Designing a minibinder against an Smr domain-containing protein

A site built from strands and loops, with hydrocarbon side chains set among charged ones, poses a chemical problem: a binder must cover the nonpolar surface without leaving buried polar groups unpaired. Here the target was an Smr domain-containing protein from Verrucomicrobiota, and the binder had 88 residues. All structures and outcomes came from computation, not from experiment.

Target sequence: MGQLDQRSGHSLSAATVALVRVINLELGLPTVDEARRRLLAQIQAARRDKVRLLKVIHGWGSSGQGGTLGPAIRKSLRLRLKEGTAVRIVPGERFSTDTLEGRELLRRYPSLRSDCDLNRANPGITWVELAP

Starting binder: MSLREILEEFFSKEEIEKLKKNPEFKQQKISLLQYRQIQSMRDLVEAKKSGKLEEGIKAYRKFSKEGNVPSHKFLRKLIEKLIEKLEK

Here is the predicted structure of the unmutated complex.
Amino acid sequence: MGQLDQRSGHSLSAATVALVRVINLELGLPTVDEARRRLLAQIQAARRDKVRLLKVIHGWGSSGQGGTLGPAIRKSLRLRLKEGTAVRIVPGERFSTDTLEGRELLRRYPSLRSDCDLNRANPGITWVELAP
Amino acid sequence: MSLREILEEFFSKEEIEKLKKNPEFKQQKISLLQYRQIQSMRDLVEAKKSGKLEEGIKAYRKFSKEGNVPSHKFLRKLIEKLIEKLEK
């Protein structure tokens, strides 16, 4: 009945918490260039810290095809995949229990089953699994 | 809807420029809880557009109160300002 069971989460280890990091690229209303630089710096920092999974929040434009930041960030993430810095990316639209990509992500990171974006097809986020 | 689009729709250019100069708005590190606060802005705008703003405000304030979300005073103030704009 310890206080730790409710708040601290004895079921969560420091290593588990360190495996997932949230990167928000919308705060401050950066330009695309500023957001790209922030993303790359945060990826480098995450790799130094041995973080394996990033939730990248980049937003998506209203009505129709989206805004400018989201597509630019996804293009940058595809470059990280091509160069091997990232090993998998899962767009929010595919973050679902009904897709192969989503199920594999949930298998590798079970804590994501409680993530508020699961099964919501949120185009404003992209999951990025970093190379070891 | 992106955060920029929300702010541009409901805040004046002058308000946005003042916000962009605020160091707390420029911070780059957030918790999952702070992320959920930002998502509340989208939920409120959608509630307004669907004619359910009062229900949306009630849900946000319940989340803010029950979630023990003391952690980001700036975001709380920003969201309450958005609510004021949406109620007009």
């Amino acid at each position: 009945m310890g206080q730790l069971d409710q708040r601290s989460g004895h079921s969560l280890s420091a290593a588990t918490v360190a495996l997932v990091r949230v990167i928000n690229l919308e705060l401050g209303l950066p330009t695309v260039d500023e957001a790209r630089r922030r993303l790359l710096a945060q990826i480098q920092a995450a790799r130094r810290d041995k973080v394996r999974l990033l939730k990248v929040i980049h937003g998506w434009g209203s009505s129709g095809q989206g805004g400018t930041l989201g597509p630019a960030i996804r293009k940058s993430l595809r470059l990280r995949l091509k160069e091997g810095t990232a090993v998998r990316i899962v767009p929010g639209e595919r973050f679902s229990t009904d897709t192969l990509e989503g199920r594999e992500l949930l298998r590798r990171y079970p804590s994501l089953r409680s993530d508020c974006d699961l099964n919501r097809a949120n185009p404003g986020i992209t999951w990025v699994e970093l190379a070891p | 809807m992106s955060l920029r689009e929300i702010l541009e729709e409901f805040f004046s250019k002058e308000e946005i420029e003042k916000l962009k100069k605020n160091p707390e708005f420029k911070q780059q590190k957030i918790s999952l809880l702070q992320y959920r606060q930002i998502q509340s802005m989208r939920d409120l705008v959608e509630a307004k557009k669907s004619g359910k703003l009062e229900e949306g405000i009630k849900a946000y304030r319940k989340f803010s109160k029950e979630g023990n979300v003391p952690s980001h005073k700036f975001l709380r103030k920003l969201i309450e300002k958005l609510i004021e704009k949406l109620e007009k």

Each step altered the best design so far, and replacements were carried forward only where stated. Replaced residues belong to the binder, and the partners they touch belong to the target.

1. K29V+L33E+E46R replaced loop residue Lys29 and helical Leu33 and Glu46, none in steady contact with the target. The variant was predicted to improve binding greatly. Val29 lay against Arg21, and binder Ile30 gained a backbone hydrogen bond with target Val22. Valine favors extended backbones and may have aligned the loop with the target strand, although its effect was not isolated. All three replacements were kept.

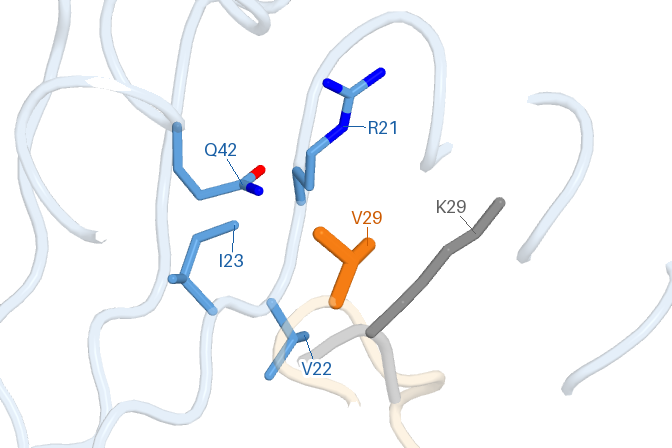
K29V is shown with the old side chain gray, the new one orange, and target Arg21, Val22, Ile23 and Gln42 blue. Dashes in these pictures mark polar contacts in a single prediction; some don't hold up in repeat predictions, and the text doesn't count them.

2. L3F+R42A+N68H changed Leu3, which touched Glu26, Leu27 and Leu29; Arg42, which grazed Asn122; and Asn68, which had no partner. Together they appeared to disfavor modelled binding. Phe3 kept leucine's contacts, Ala42 and His68 had none, and binder Gln39 gained a hydrogen bond to Asp117. These contacts did not readily explain the decline.

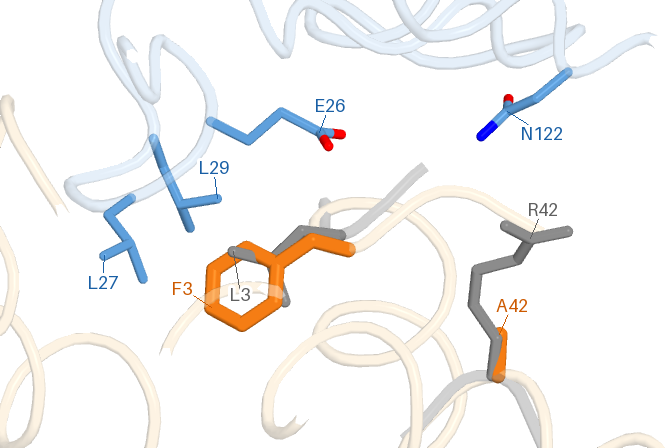
L3F+R42A is shown with target Glu26, Leu27, Leu29 and Asn122.

3. L32E+H72S replaced Leu32, which rested on Val22 from helix 3, and the noncontacting loop residue His72. The computed interaction roughly kept the strength of the best design so far. Glu32 left Val22 and sat near the like-charged Asp115, so leucine's packing was probably dispensable.

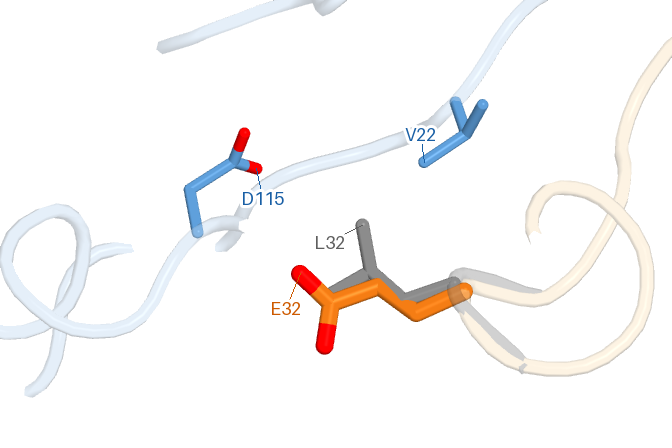
L32E is shown with target Val22 and Asp115.

4. F25I+K26P+P70E altered three loop residues. Phe25 covered Leu27, Gly28 and Leu29 and shared a backbone hydrogen bond with Gly28, Lys26 grazed Gly28, and Pro70 had no partner. Predicted affinity weakened sharply. Ile25 and Pro26 touched only Leu27, and the hydrogen bond vanished, suggesting a poorer fit to the target loop. Binder Arg46 also came near the like-charged target Arg120.

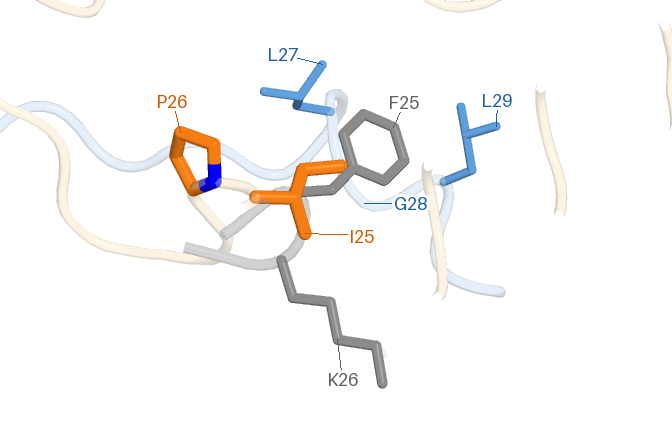
F25I+K26P is shown with target Leu27, Gly28 and Leu29.

5. F25T+I38V changed the same phenylalanine and Ile38, which met Leu27 from helix 3. The variant was predicted to reduce binding greatly. Thr25 touched only Leu27, and Val38 lost contact. As in step 4, a smaller, beta-branched residue seemed a poor substitute for the broad ring, though neither was tried alone.

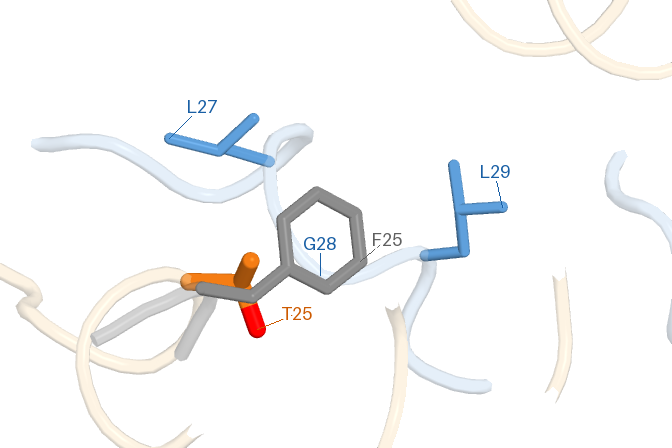
F25T is shown with target Leu27, Gly28 and Leu29.

6. K26V+Q28A+L32P replaced Lys26, beside Gly28; Leu32, on Val22; and loop residue Gln28, which touched Arg38 and paired backbones with Asn24. The combination appeared to disfavor modelled binding strongly. The binder could not be placed reliably, so its contacts were unknown. Proline, lacking an amide hydrogen, may have disturbed the backbone at helix 3.

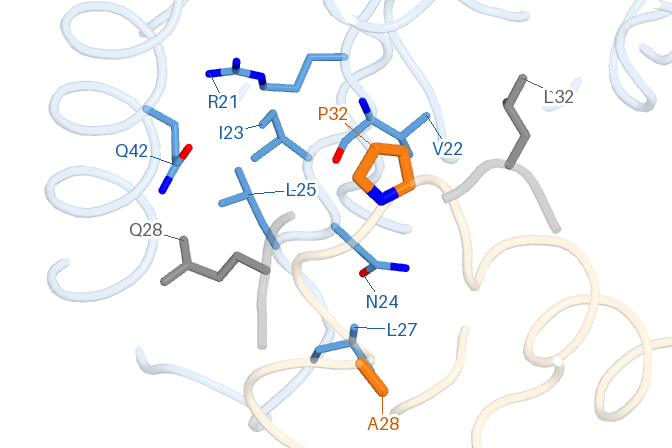
Q28A+L32P is overlaid on the earlier pose near target Val22, Asn24 and Gln42.

7. L32Q+H72S+I79V changed Leu32, on Val22, and the noncontacting His72 and Ile79. The computed interaction gained strength. Gln32 lightly brushed Val20, Val22, Lys55 and Asp115, and binder Arg42 formed a salt bridge with Glu26. A neutral amide may have suited the neighborhood of Asp115 better than the carboxylate of step 3, but I79V also distinguished the two variants. All three replacements were kept.

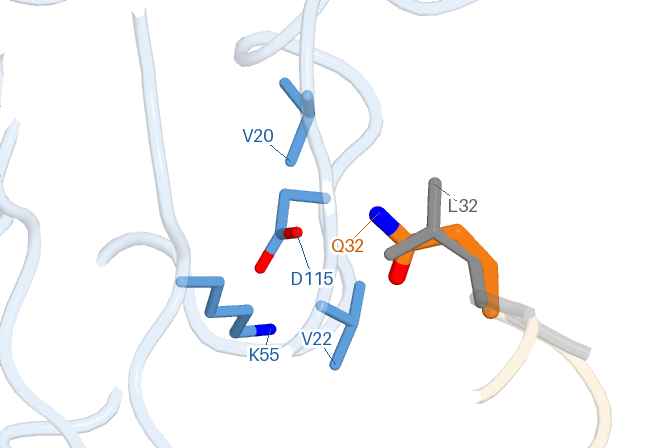
L32Q is shown with target Val20, Val22, Lys55 and Asp115.

8. Q28N+V29Q+Y35T replaced Gln28, on Asn24 and Arg38; Val29, on Arg21; and Tyr35 of helix 3. The tyrosine lay against Lys55, Ile57, Cys116, Asp117 and Ile125 and hydrogen-bonded to Asp117 and Asn122. Predicted affinity weakened. Asn28 and Gln29 retained the old partners, whereas Thr35 reached only Ile57. Losing the ring and its hydrogen bonds was the likeliest cause.

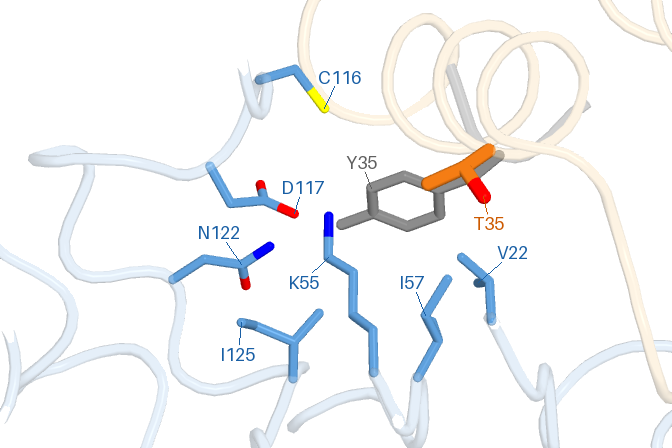
Y35T is shown with target Lys55, Ile57, Asp117 and Asn122.

9. R4H+E5Q+I16V changed Ile16, which grazed Leu29, and two helix 1 residues. Arg4 hydrogen-bonded to the backbone of Leu29 and Pro30, while Glu5 touched Gly61 and hydrogen-bonded to Ser62. The variant was predicted to reduce binding greatly. His4 and Gln5 made none of those bonds, Val16 still grazed Leu29, and binder Leu3 lost Leu27 and Leu29. The bonds had probably held the helix in place.

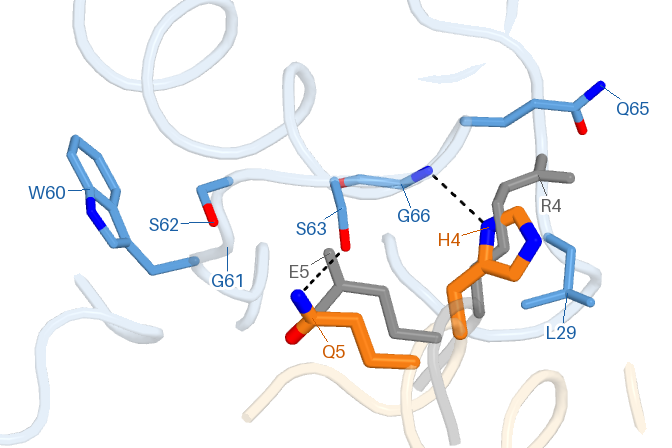
R4H+E5Q is shown with target Leu29, Trp60, Gly61 and Ser62.

10. L3K+L7K+I30Y replaced Leu3 and Leu7, which both touched Leu29, and Ile30, which paired backbones with Val22 and lay against it and Asn24. Together they appeared to disfavor modelled binding strongly. No dependable bound arrangement emerged. Charges beside a nonpolar patch, or a bulky ring against the strand, could have been responsible.

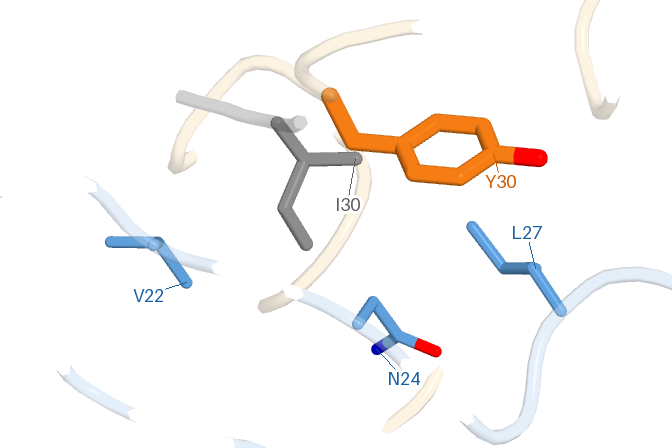
I30Y is overlaid on the earlier pose near target Val22, Asn24 and Leu27.

11. I38L+Q39K altered helix 3, where Ile38 touched Leu27 and Gln39 grazed Asp117 and Asn122. The computed interaction gained strength over the best design so far. Leu38 retained Leu27, and Lys39 settled against Cys116 as binder Arg36 loosened from it. The positive charge may have suited nearby target Asp115 and Asp117, although no salt bridge appeared. Both replacements were kept.

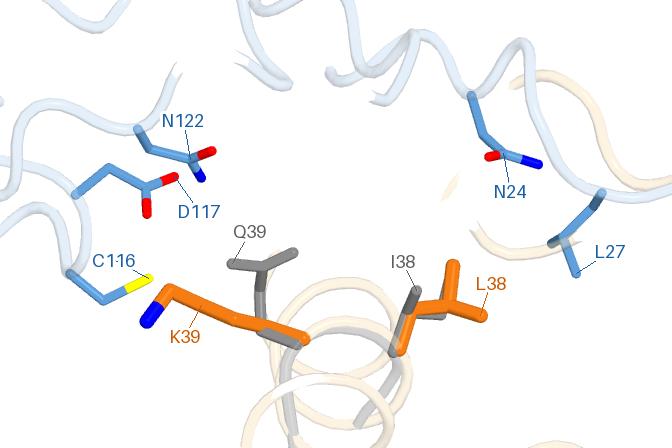
I38L+Q39K is shown with target Leu27, Cys116, Asp117 and Asn122.

12. E5S+Y35G+R36S replaced Glu5, bonded to Ser62; Tyr35, bonded to Asp117 and Asn122; and Arg36, which skimmed Cys116. Predicted affinity weakened sharply. The binder's position became uncertain, plausibly because shorter residues gave up two separate anchors at once.

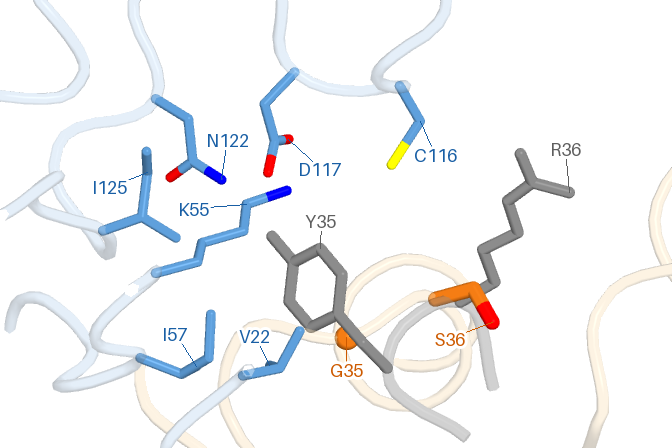
Y35G+R36S is overlaid on the earlier pose near target Ile57, Cys116, Asp117 and Asn122.

13. M1K+E5M changed Met1, which shared a backbone hydrogen bond with Trp60, and Glu5, bonded to Ser62. The variant was predicted to reduce binding. Lys1 merely brushed Trp60, and Met5 touched Gly61 and Ser62 without hydrogen bonding. As in step 9, the serine seemed to prefer glutamate's carboxylate, though M1K may have contributed.

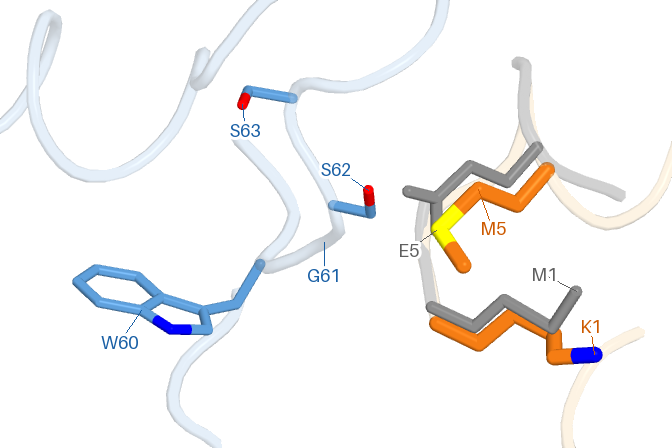
M1K+E5M is shown with target Trp60, Gly61, Ser62 and Ser63.

14. F25L+Q28M+Y35K replaced Phe25, on the loop around Gly28; Gln28, bonded to Asn24 and Gln42; and Tyr35, bonded to Asp117 and Asn122. The combination appeared to disfavor modelled binding strongly. No trustworthy complex was obtained, perhaps because both aromatic rings were gone.

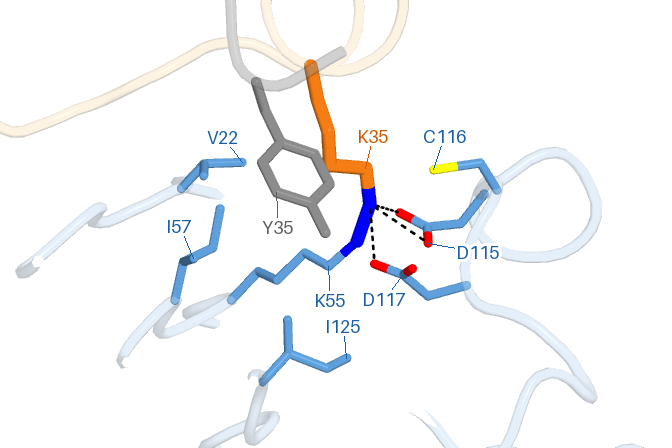
Y35K is shown with target Lys55, Ile57, Cys116 and Asp117.

15. Q28M+L38P changed Gln28, with those same partners, and Leu38, on Leu27. The computed interaction lost much of its strength. The binding geometry was unresolved, but proline could have distorted helix 3, and methionine lacked glutamine's hydrogen-bonding amide.

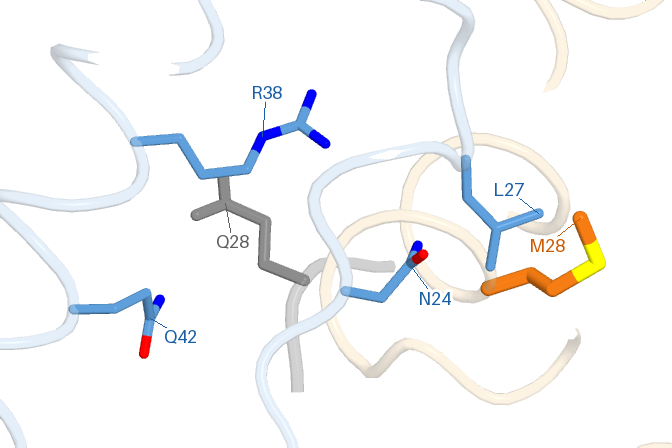
Q28M is overlaid on the earlier pose near target Asn24, Leu27, Arg38 and Gln42.

16. R4E+E5D+K20E replaced Arg4, bonded to the Leu29 and Pro30 backbone; Glu5, bonded to Ser62; and Lys20, which touched Leu29 from helix 2. Predicted affinity weakened sharply. No reliable placement was found. Glutamate presumably could not replace arginine as a donor to backbone carbonyls, and Asp5 may have been too short.

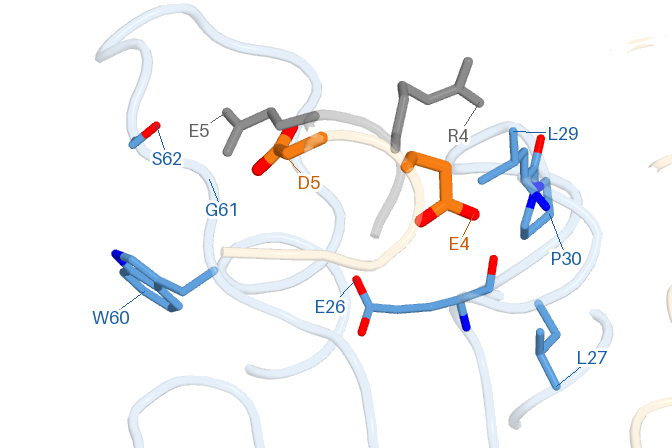
R4E+E5D is overlaid on the earlier pose near target Leu29, Pro30, Gly61 and Ser62.

The best design overall came from step 11 and carried K29V+L32Q+L33E+I38L+Q39K+E46R+H72S+I79V. Its interface was modelled with confidence, and its predicted binding was far better than the starting binder's.

Final binder: MSLREILEEFFSKEEIEKLKKNPEFKQQVISQEQYRQLKSMRDLVRAKKSGKLEEGIKAYRKFSKEGNVPSSKFLRKLVEKLIEKLEK

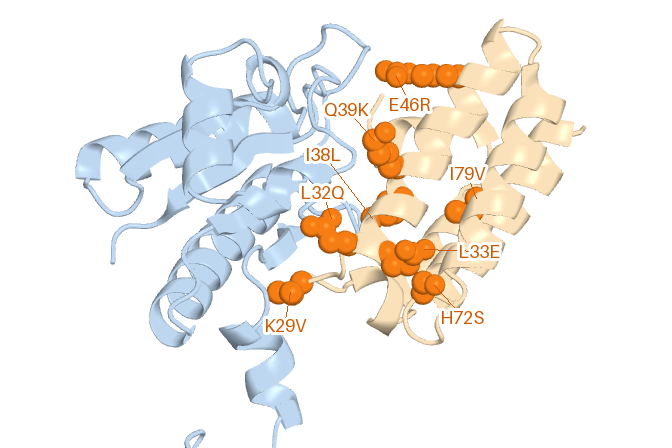
The final complex is shown with the target pale blue, the binder pale orange, and side chains that differ from the start as orange spheres.

Because replacements always came in groups, preferences at single positions remained inferences. The predictions favored nonpolar cover for target Leu27 and Leu29, supplied by binder Leu3, Leu7, Phe25 and Leu38. They also favored binder Tyr35, whose ring and hydroxyl matched the mixed surface around target Ile57, Asp117 and Asn122.

In helix 1, the preferred residues were a long hydrogen-bond donor, Arg4, for the target backbone and a carboxylate, Glu5, for target Ser62. Along the target strand, they were polar Gln28 followed by beta-branched Val29 and Ile30, a stretch that paired backbones with target Val22 and Asn24. A neutral amide at binder position 32 and lysine at 39 accompanied predicted gains. The predictions argued against removing the rings at 25 and 35, charging the leucines at 3 and 7, giving up the hydrogen bonds at 4 and 5, or placing proline in helix 3.